Designing a minibinder against a Brucella/Ochrobactrum mobilization protein

A glycine sits in a helix at the centre of the binding site on this mobilization protein from the Brucella/Ochrobactrum group. It has no side chain and neither does its neighbour, leaving an open patch between isoleucines. The binder is a helical protein of 66 residues. All structures and binding effects described here come from computation, not from experiment.

Target sequence: MSIVLKSPHREKLDSKLQKLAKLQSEIKRLENADKTSARKLESRRKIVLGGCLIKAEREGRITENWIHNLVNTYASERDKAIFDFAKSESENDGVDGVAIANRE

Starting binder: MKKLAARIFYFTFYWAFGDENDEIVELGKKLAEKAENATYEELEEFFDKVKDMDSEEIAEEMKKLL

Predicted starting complex, target first:
């Protein structure tokens, strides 16, 4: 209507865009809260599993070799490092394995 | 000695918090040396105690043991 002011259509469009932005912001907050809850549950599960592994090792149900094989097969390179396997394992420190040091 | 148990201890907190809380990872690394000399009961009690805590609370418990 007014040449100097926004048209009625532009005013309604701007109002709806503002509401959309508010909804997008609220969705983001809800997504962040949901992700936070999921991370807490995941961390709890991991801690519980760690405790289970301690109990299993205490009972003799798992061994150092078993854990080394599991971690070397499935763990990421970052995670492998926390077990320091590269120093203690070398795939057989070199005497026996034909594929390792060839001798010595 | 309980070298495997100490590694499981450190691994657990590295696994649970390594993406988001470096303090717990560093505290866990320091505590792992003490964990080699802990009894299984002490380790199991710690895990049971902190499994329901958030990362800030866990860090405080770890600091108490250092």
């Amino acid at each position: 209507m007014s040449i100097v002011l926004k048209s009625p259509h532009r005013e309604k469009l701007d109002s709806k865009l503002q509401k959309l932005a508010k909804l997008q912001s609220e969705i983001k907050r809800l997504e962040n809260a949901d992700k936070t809850s999921a991370r807490k549950l995941e961390s709890r599960r991991k801690i519980v599993l760690g405790g289970c592994l301690i109990k299993a090792e205490r009972e003799g149900r798992i061994t150092e070799n078993w854990i080394h094989n599991l971690v070397n097969t499935y763990a990421s390179e970052r995670d492998k490092a926390i077990f320091d396997f590269a120093k203690s394992e070398s795939e057989n420190d070199g005497v026996d394995g034909v594929a390792i040091a060839n001798r010595e | 000695m309980k070298k495997l148990a100490a590694r499981i201890f450190y691994f657990t907190f590295y696994w649970a918090f390594g993406d988001e809380n470096d303090e717990i990872v560093e505290l866990g690394k320091k505590l792992a040396e003490k964990a080699e000399n802990a009894t299984y009961e002490e380790l199991e009690e710690f895990f049971d105690k902190v499994k329901d805590m958030d990362s800030e609370e866990i860090a405080e418990e770890m600091k108490k043991l250092l």

That glycine is the target's G50, and the binder's first and third helices both lie against it. Each round makes its replacements in the best design so far and is compared with that design.

1. What does K3->R + Y40->D do? Result: The variant is a better predicted binder, and both replacements are kept. Binder position 3 has no steady target contact either way. In the third helix, D40 gives up tyrosine's hydrogen bond to target E57 and rests against target I54 and R58. Its negative charge may suit R58 but lies close to that of E57, so the contacts do not clearly explain the gain.

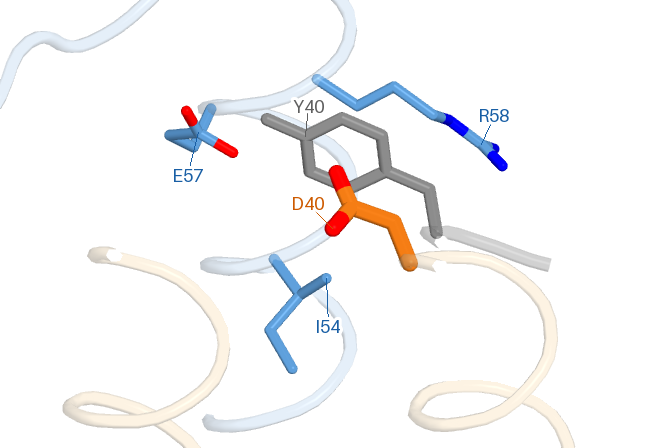
Y40->D beside target I54, E57 and R58, with the old side chain gray, the new one orange and target residues blue, as in all the close-ups. These views use one predicted model apiece and draw its polar contacts as dashes; the text goes by what most predictions agree on, which may be fewer bonds.

2. How does Y10->H + A16->Q, both in the first helix, fare? Result: It ranks far worse, and the binder cannot be placed reliably. In the best design so far, Y10 covers target I82 and F85, while A16 nestles against target S43 and K46. Histidine offers less nonpolar surface and glutamine needs more room, so either could be responsible.

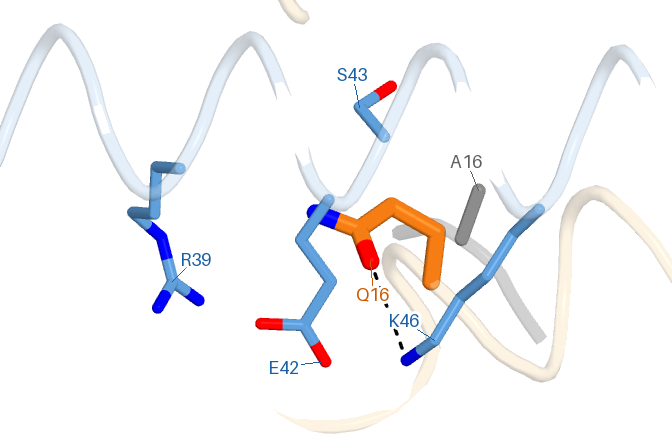
A16->Q with target R39, E42, S43 and K46.

3. What follows from A5->I + F47->H? Result: Predicted affinity falls. Binder I5 reaches beyond target I54 to E57 and R58. In the third helix, H47 keeps phenylalanine's contacts with target I47, G50, G51 and I54 and adds a hydrogen bond to the I47 backbone. A polar ring may be a poor match for this nonpolar patch, though the bulkier I5 could also matter.

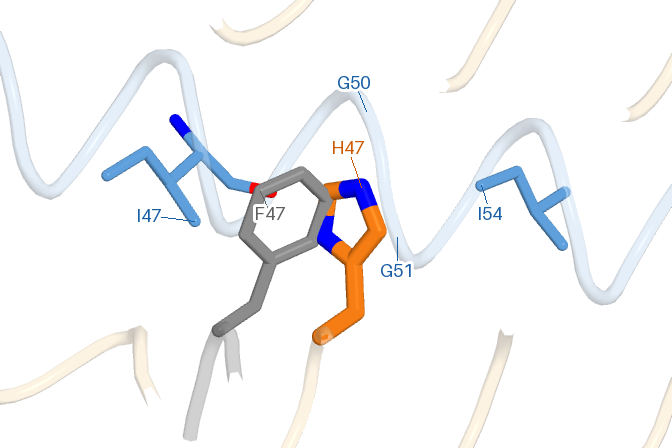
F47->H with target I47, G50, G51 and I54.

4. What happens with R7->Y + F11->K in the first helix? Result: This is a much poorer predicted binder, with no dependable bound arrangement. The original R7 forms a salt bridge with target E64 and a hydrogen bond to target H68, and F11 lies against target I82 and F83. Tyrosine cannot supply the charge pair, and lysine would bring a charge to an oily surface.

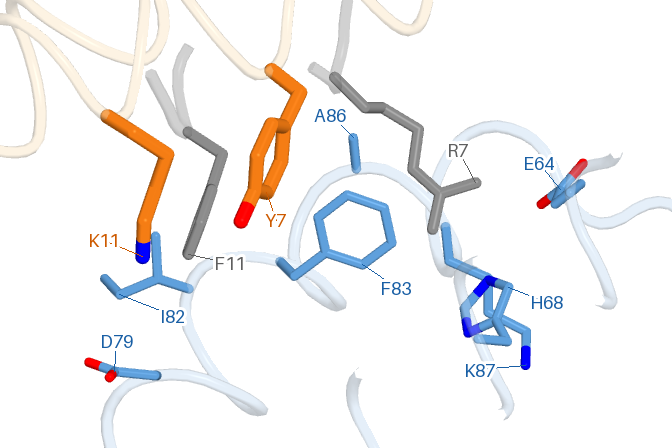
R7->Y + F11->K, laid onto the earlier design's pose, with target E64, H68, D79, I82, F83, A86 and K87.

5. Where does I8->M + A16->V leave the design? Result: It ranks far worse, and its position on the target is uncertain. Binder I8 normally fits among target G50, L53, I54 and I67, where flexible methionine may fit less neatly. Valine adds a branch where A16 meets target S43 and K46, so crowding is another possibility.

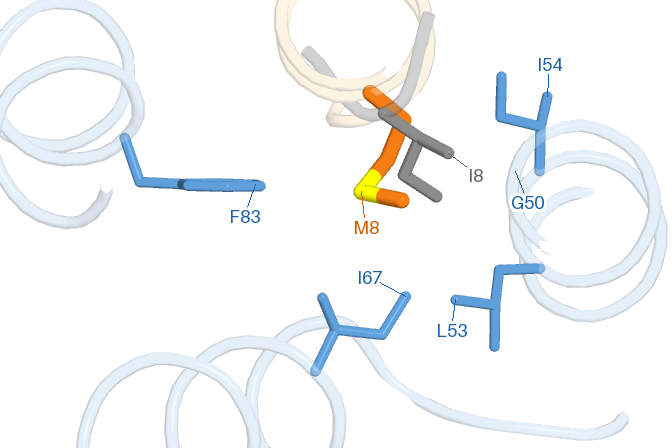
I8->M with target G50, L53, I54, I67 and F83.

6. What is the effect of T12->G + E41->Y? Result: The pair is predicted to impair binding severely. Binder T12, in the first helix, sits against target I47 and G50, whereas glycine only grazes I47 and may loosen the helix. In the third helix, Y41 loses glutamate's salt bridge to target R58 and hardly reaches that residue.

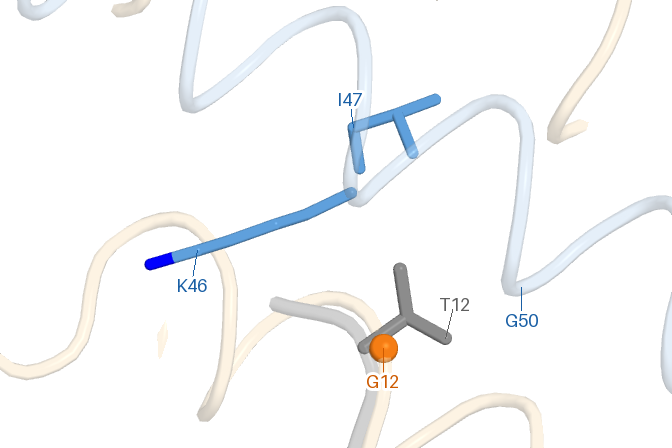
T12->G with target K46, I47 and G50.

7. How does A16->G + K51->E compare? Result: It ranks far worse, and no trustworthy complex emerges. Glycine removes the methyl group that meets target S43 and K46 and is less inclined to form a helix. Binder K51, in the third helix, leans on target I47, and glutamate has a shorter nonpolar stem to offer there. Their effects cannot be separated.

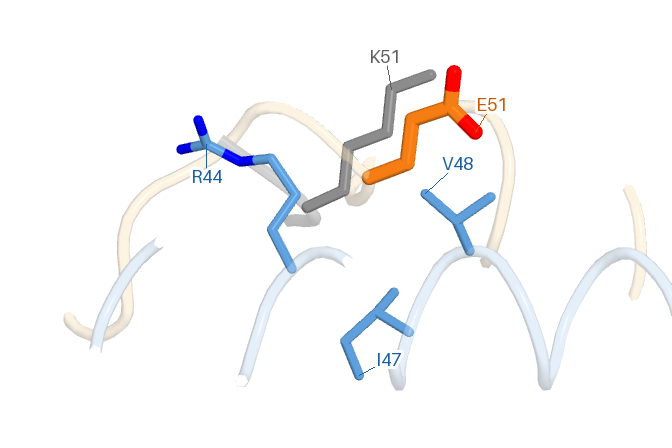
K51->E with target R44, I47 and V48.

8. What about R7->F + E41->Y? Result: Predicted affinity falls, and the binder shifts on the target. F7 finds nonpolar partners in target I67 and F83 but loses arginine's links to E64 and H68, while Y41 has no lasting contact in place of the bridge to target R58. Lost charge pairing plausibly accounts for the decline. Since round 6 shares Y41 and falls further, G12 may have done harm of its own there.

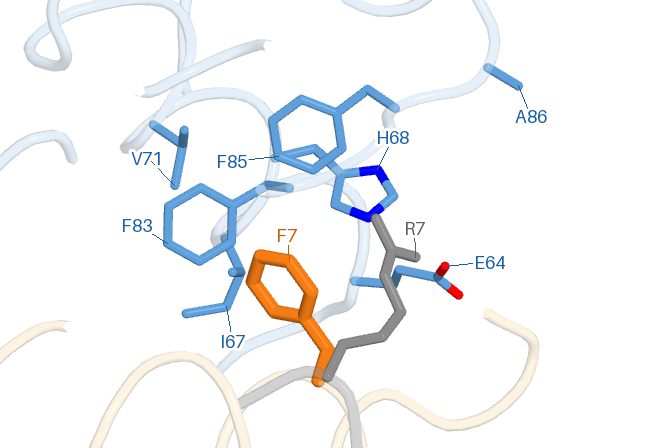
R7->F with target E64, I67, H68, V71, F83, F85 and A86.

9. What does Y14->S + E26->S bring? Result: It is predicted to improve binding, and both replacements carry forward. In the first helix, S14 gives up tyrosine's contacts with target R78 and I82 but keeps a hydrogen bond to target D79. Binder F11 now reaches target V71 and D79, and the backbone of binder G18 bonds to R78. The smaller side chain may let its neighbours settle closer. Position 26, in the second helix, makes no steady target contact, although an indirect effect remains possible.

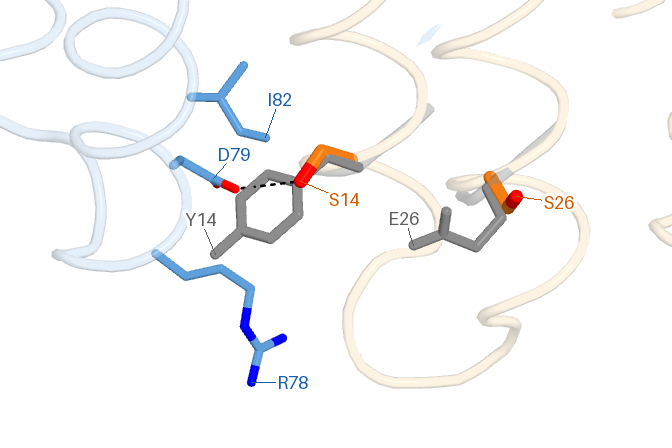
Y14->S + E26->S, with target R78, D79 and I82.

10. How does W15->D + D19->E turn out? Result: Predicted affinity drops sharply. Binder W15 spreads over target K46 and L49. Aspartate gains a salt bridge to K46, but leaves L49 and brings a like charge near target D79. In the following loop, E19 loses a faint contact with target R78, and the hydrogen bonds from binder S14 and G18 disappear. A salt bridge seems a poor exchange for the large ring.

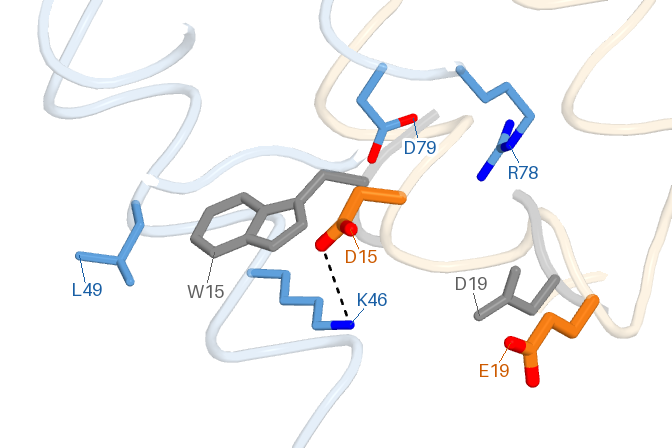
W15->D + D19->E with target K46, L49, R78 and D79.

11. What comes of A16->E + E20->D + E41->N? Result: The design ranks far worse and has no credible docking position. Glutamate enlarges the side chain facing target S43 and K46, D20 shortens the loop residue that pairs with target R39, and N41 removes the charge that pairs with target R58. Every variant at position 16 has lost its placement, which suggests a close fit for alanine, though none changes that position alone.

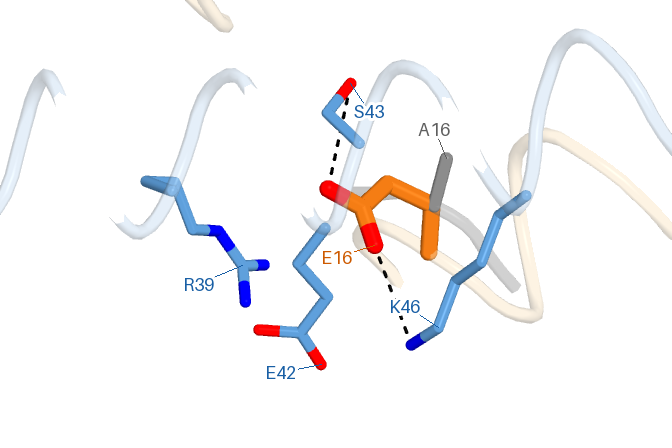
A16->E with target R39, E42, S43 and K46.

12. What does E20->R + A59->K do? Result: Predicted binding is about the same, and the pair is not adopted. Binder R20 loses the salt bridge to target R39 but hydrogen-bonds to that residue's backbone and to target S43, which may compensate. Position 59, in the fourth helix, has no steady target contact before or after.

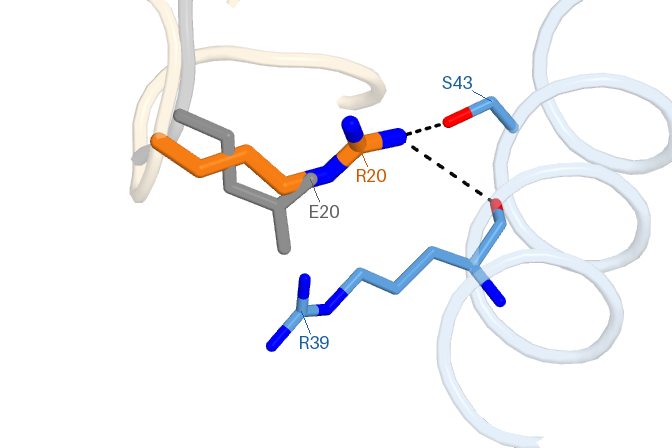
E20->R with target R39 and S43.

13. How does K2->Q + S14->I + L43->I fare? Result: It is a poorer predicted binder. I14 touches target I82 instead of hydrogen-bonding to target D79, and the contacts of binder F11 with target V71 and binder G18 with target R78 vanish. This fits a preference for a small polar residue at 14. However, binder I43 also pulls back from target I54, and Q2 loses a marginal contact with target S90.

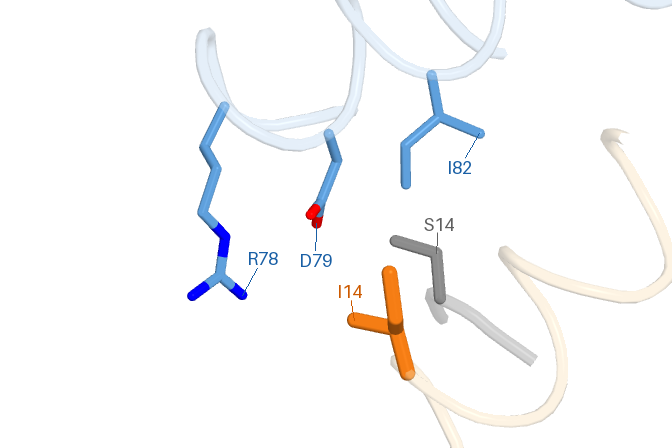
S14->I with target R78, D79 and I82.

14. What is the outcome of K2->E + D19->Y, both in loops? Result: Predicted affinity falls steeply. Binder E2 has no steady target contact. Y19 lies against target R78, which aspartate only brushed, but binder G18 loses its bond to R78, S14 its bond to target D79, and F11 its contact with target V71. The ring may disturb this polar corner, though the charge reversal at position 2 could contribute.

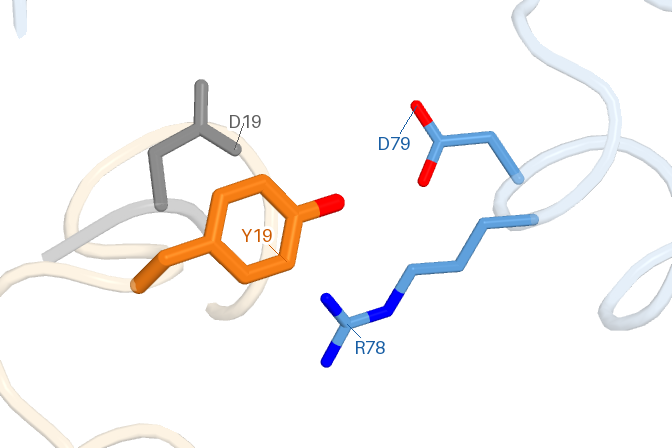
D19->Y with target R78 and D79.

15. What happens with E41->D + F47->M in the third helix? Result: The ranking is essentially unchanged, so the best design so far stands. Binder D41 preserves the salt bridge to target R58. M47 still covers target I47, G50 and G51, though not I54. Keeping the acid at one position and nonpolar bulk at the other appears sufficient.

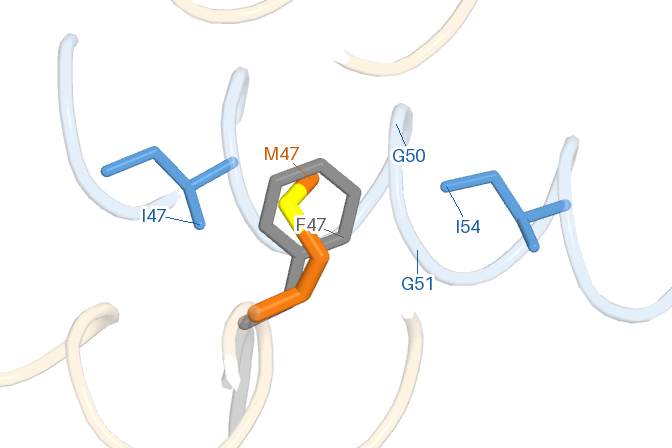
F47->M with target I47, G50, G51 and I54.

16. What is the effect of D40->Y + K51->R? Result: Predicted affinity holds about level, and neither replacement is kept. Binder Y40 recovers its hydrogen bond to target E57 and removes the like-charge pairing, but loses contact with target I54. Binder R51 stays against target V48 while leaving I47. These changes may offset each other, or both may matter little.

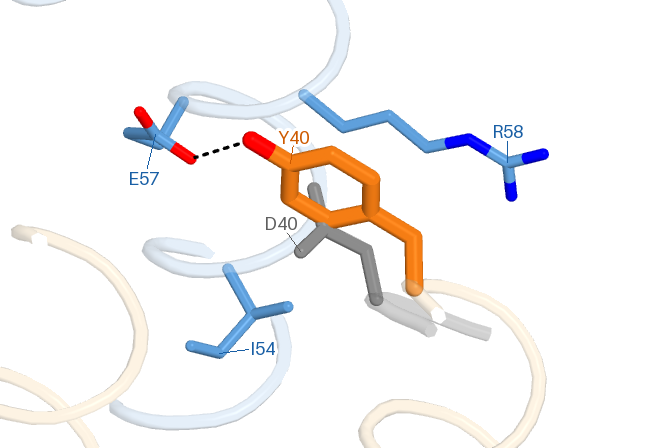
D40->Y with target I54, E57 and R58.

17. How does D40->Y + L43->M + E44->Y compare? Result: It ranks better and becomes the best design so far. Binder Y40 hydrogen-bonds to target E57 while touching I54 and R58, and M43 maintains leucine's contact with I54. Y44 lies over target I54 and K55, exchanging a salt bridge to R58 for a hydrogen bond. Binder F9 also reaches I54, and S14 gains a bond to target R78. Fuller coverage around I54 may explain the gain, but no single replacement can be credited.

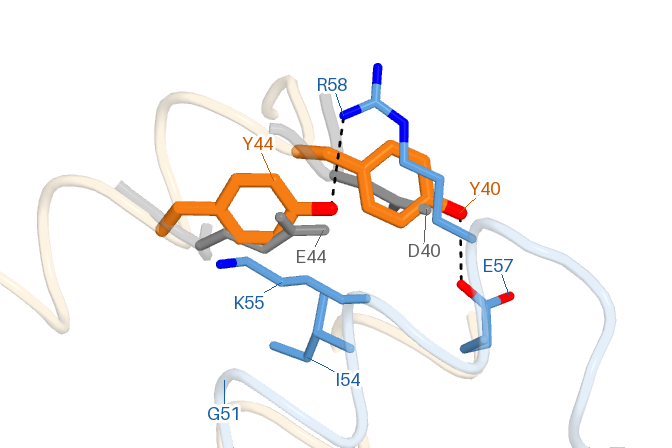
E44->Y + D40->Y with target G51, I54, K55, E57 and R58.

18. What follows from L4->V + K51->P + M53->Y? Result: The variant is a far poorer predicted binder. In the first helix, the shorter V4 still meets target E57 and E64 but no longer F83. P51 touches target I47 and V48, yet proline may distort the third helix, and neighbouring binder D52 loses its backbone bond to target K40. In the loop, Y53 loses methionine's slight contact with K40.

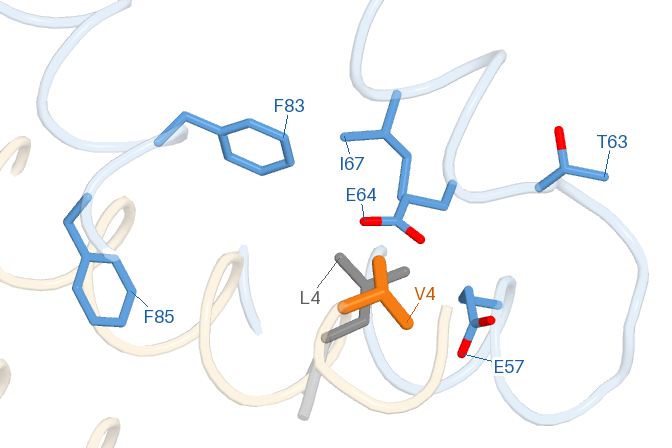
L4->V with target E57, T63, E64, I67, F83 and F85.

The overall best design comes from round 17. It ranks far better than the start and has a confidently predicted interface. It carries K3->R + Y14->S + E26->S + L43->M + E44->Y, with position 40 back at tyrosine.

Final binder: MKRLAARIFYFTFSWAFGDENDEIVSLGKKLAEKAENATYEEMYEFFDKVKDMDSEEIAEEMKKLL

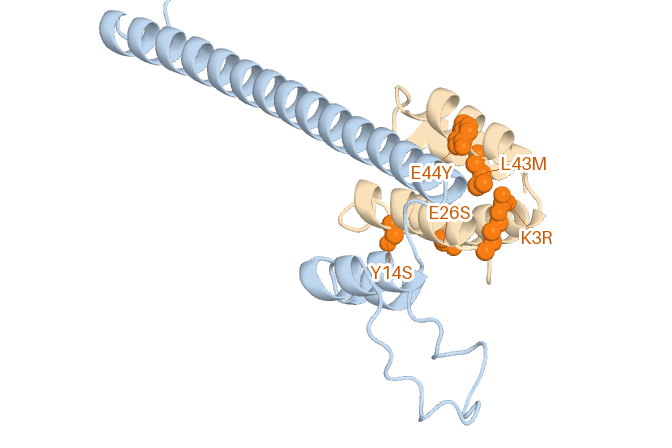
The final complex, with the target pale blue, the binder pale orange and side chains that differ from the start as orange spheres.

What does this target want from a binder? The predictions favor nonpolar coverage of the target helix bearing I47, G50 and I54, supplied by binder I8, T12 and phenylalanine or methionine at 47, with M43 and Y44 beside them. They also favor binder L4 and F11 against target F83, W15 over target K46 and L49, and alanine at 16 against target S43.

Around that core, the predictions favor arginine at binder position 7, a small polar residue at 14 facing target R78 and D79, and an acid at 41 for target R58. Position 40 accepts tyrosine or aspartate, and position 20 glutamate or arginine. They disfavor charges at 11 or 15, glycine at 12, resizing 16, histidine at 47, a bulky ring at 19 and proline at 51. Each of these preferences is inferred from replacements made in combination.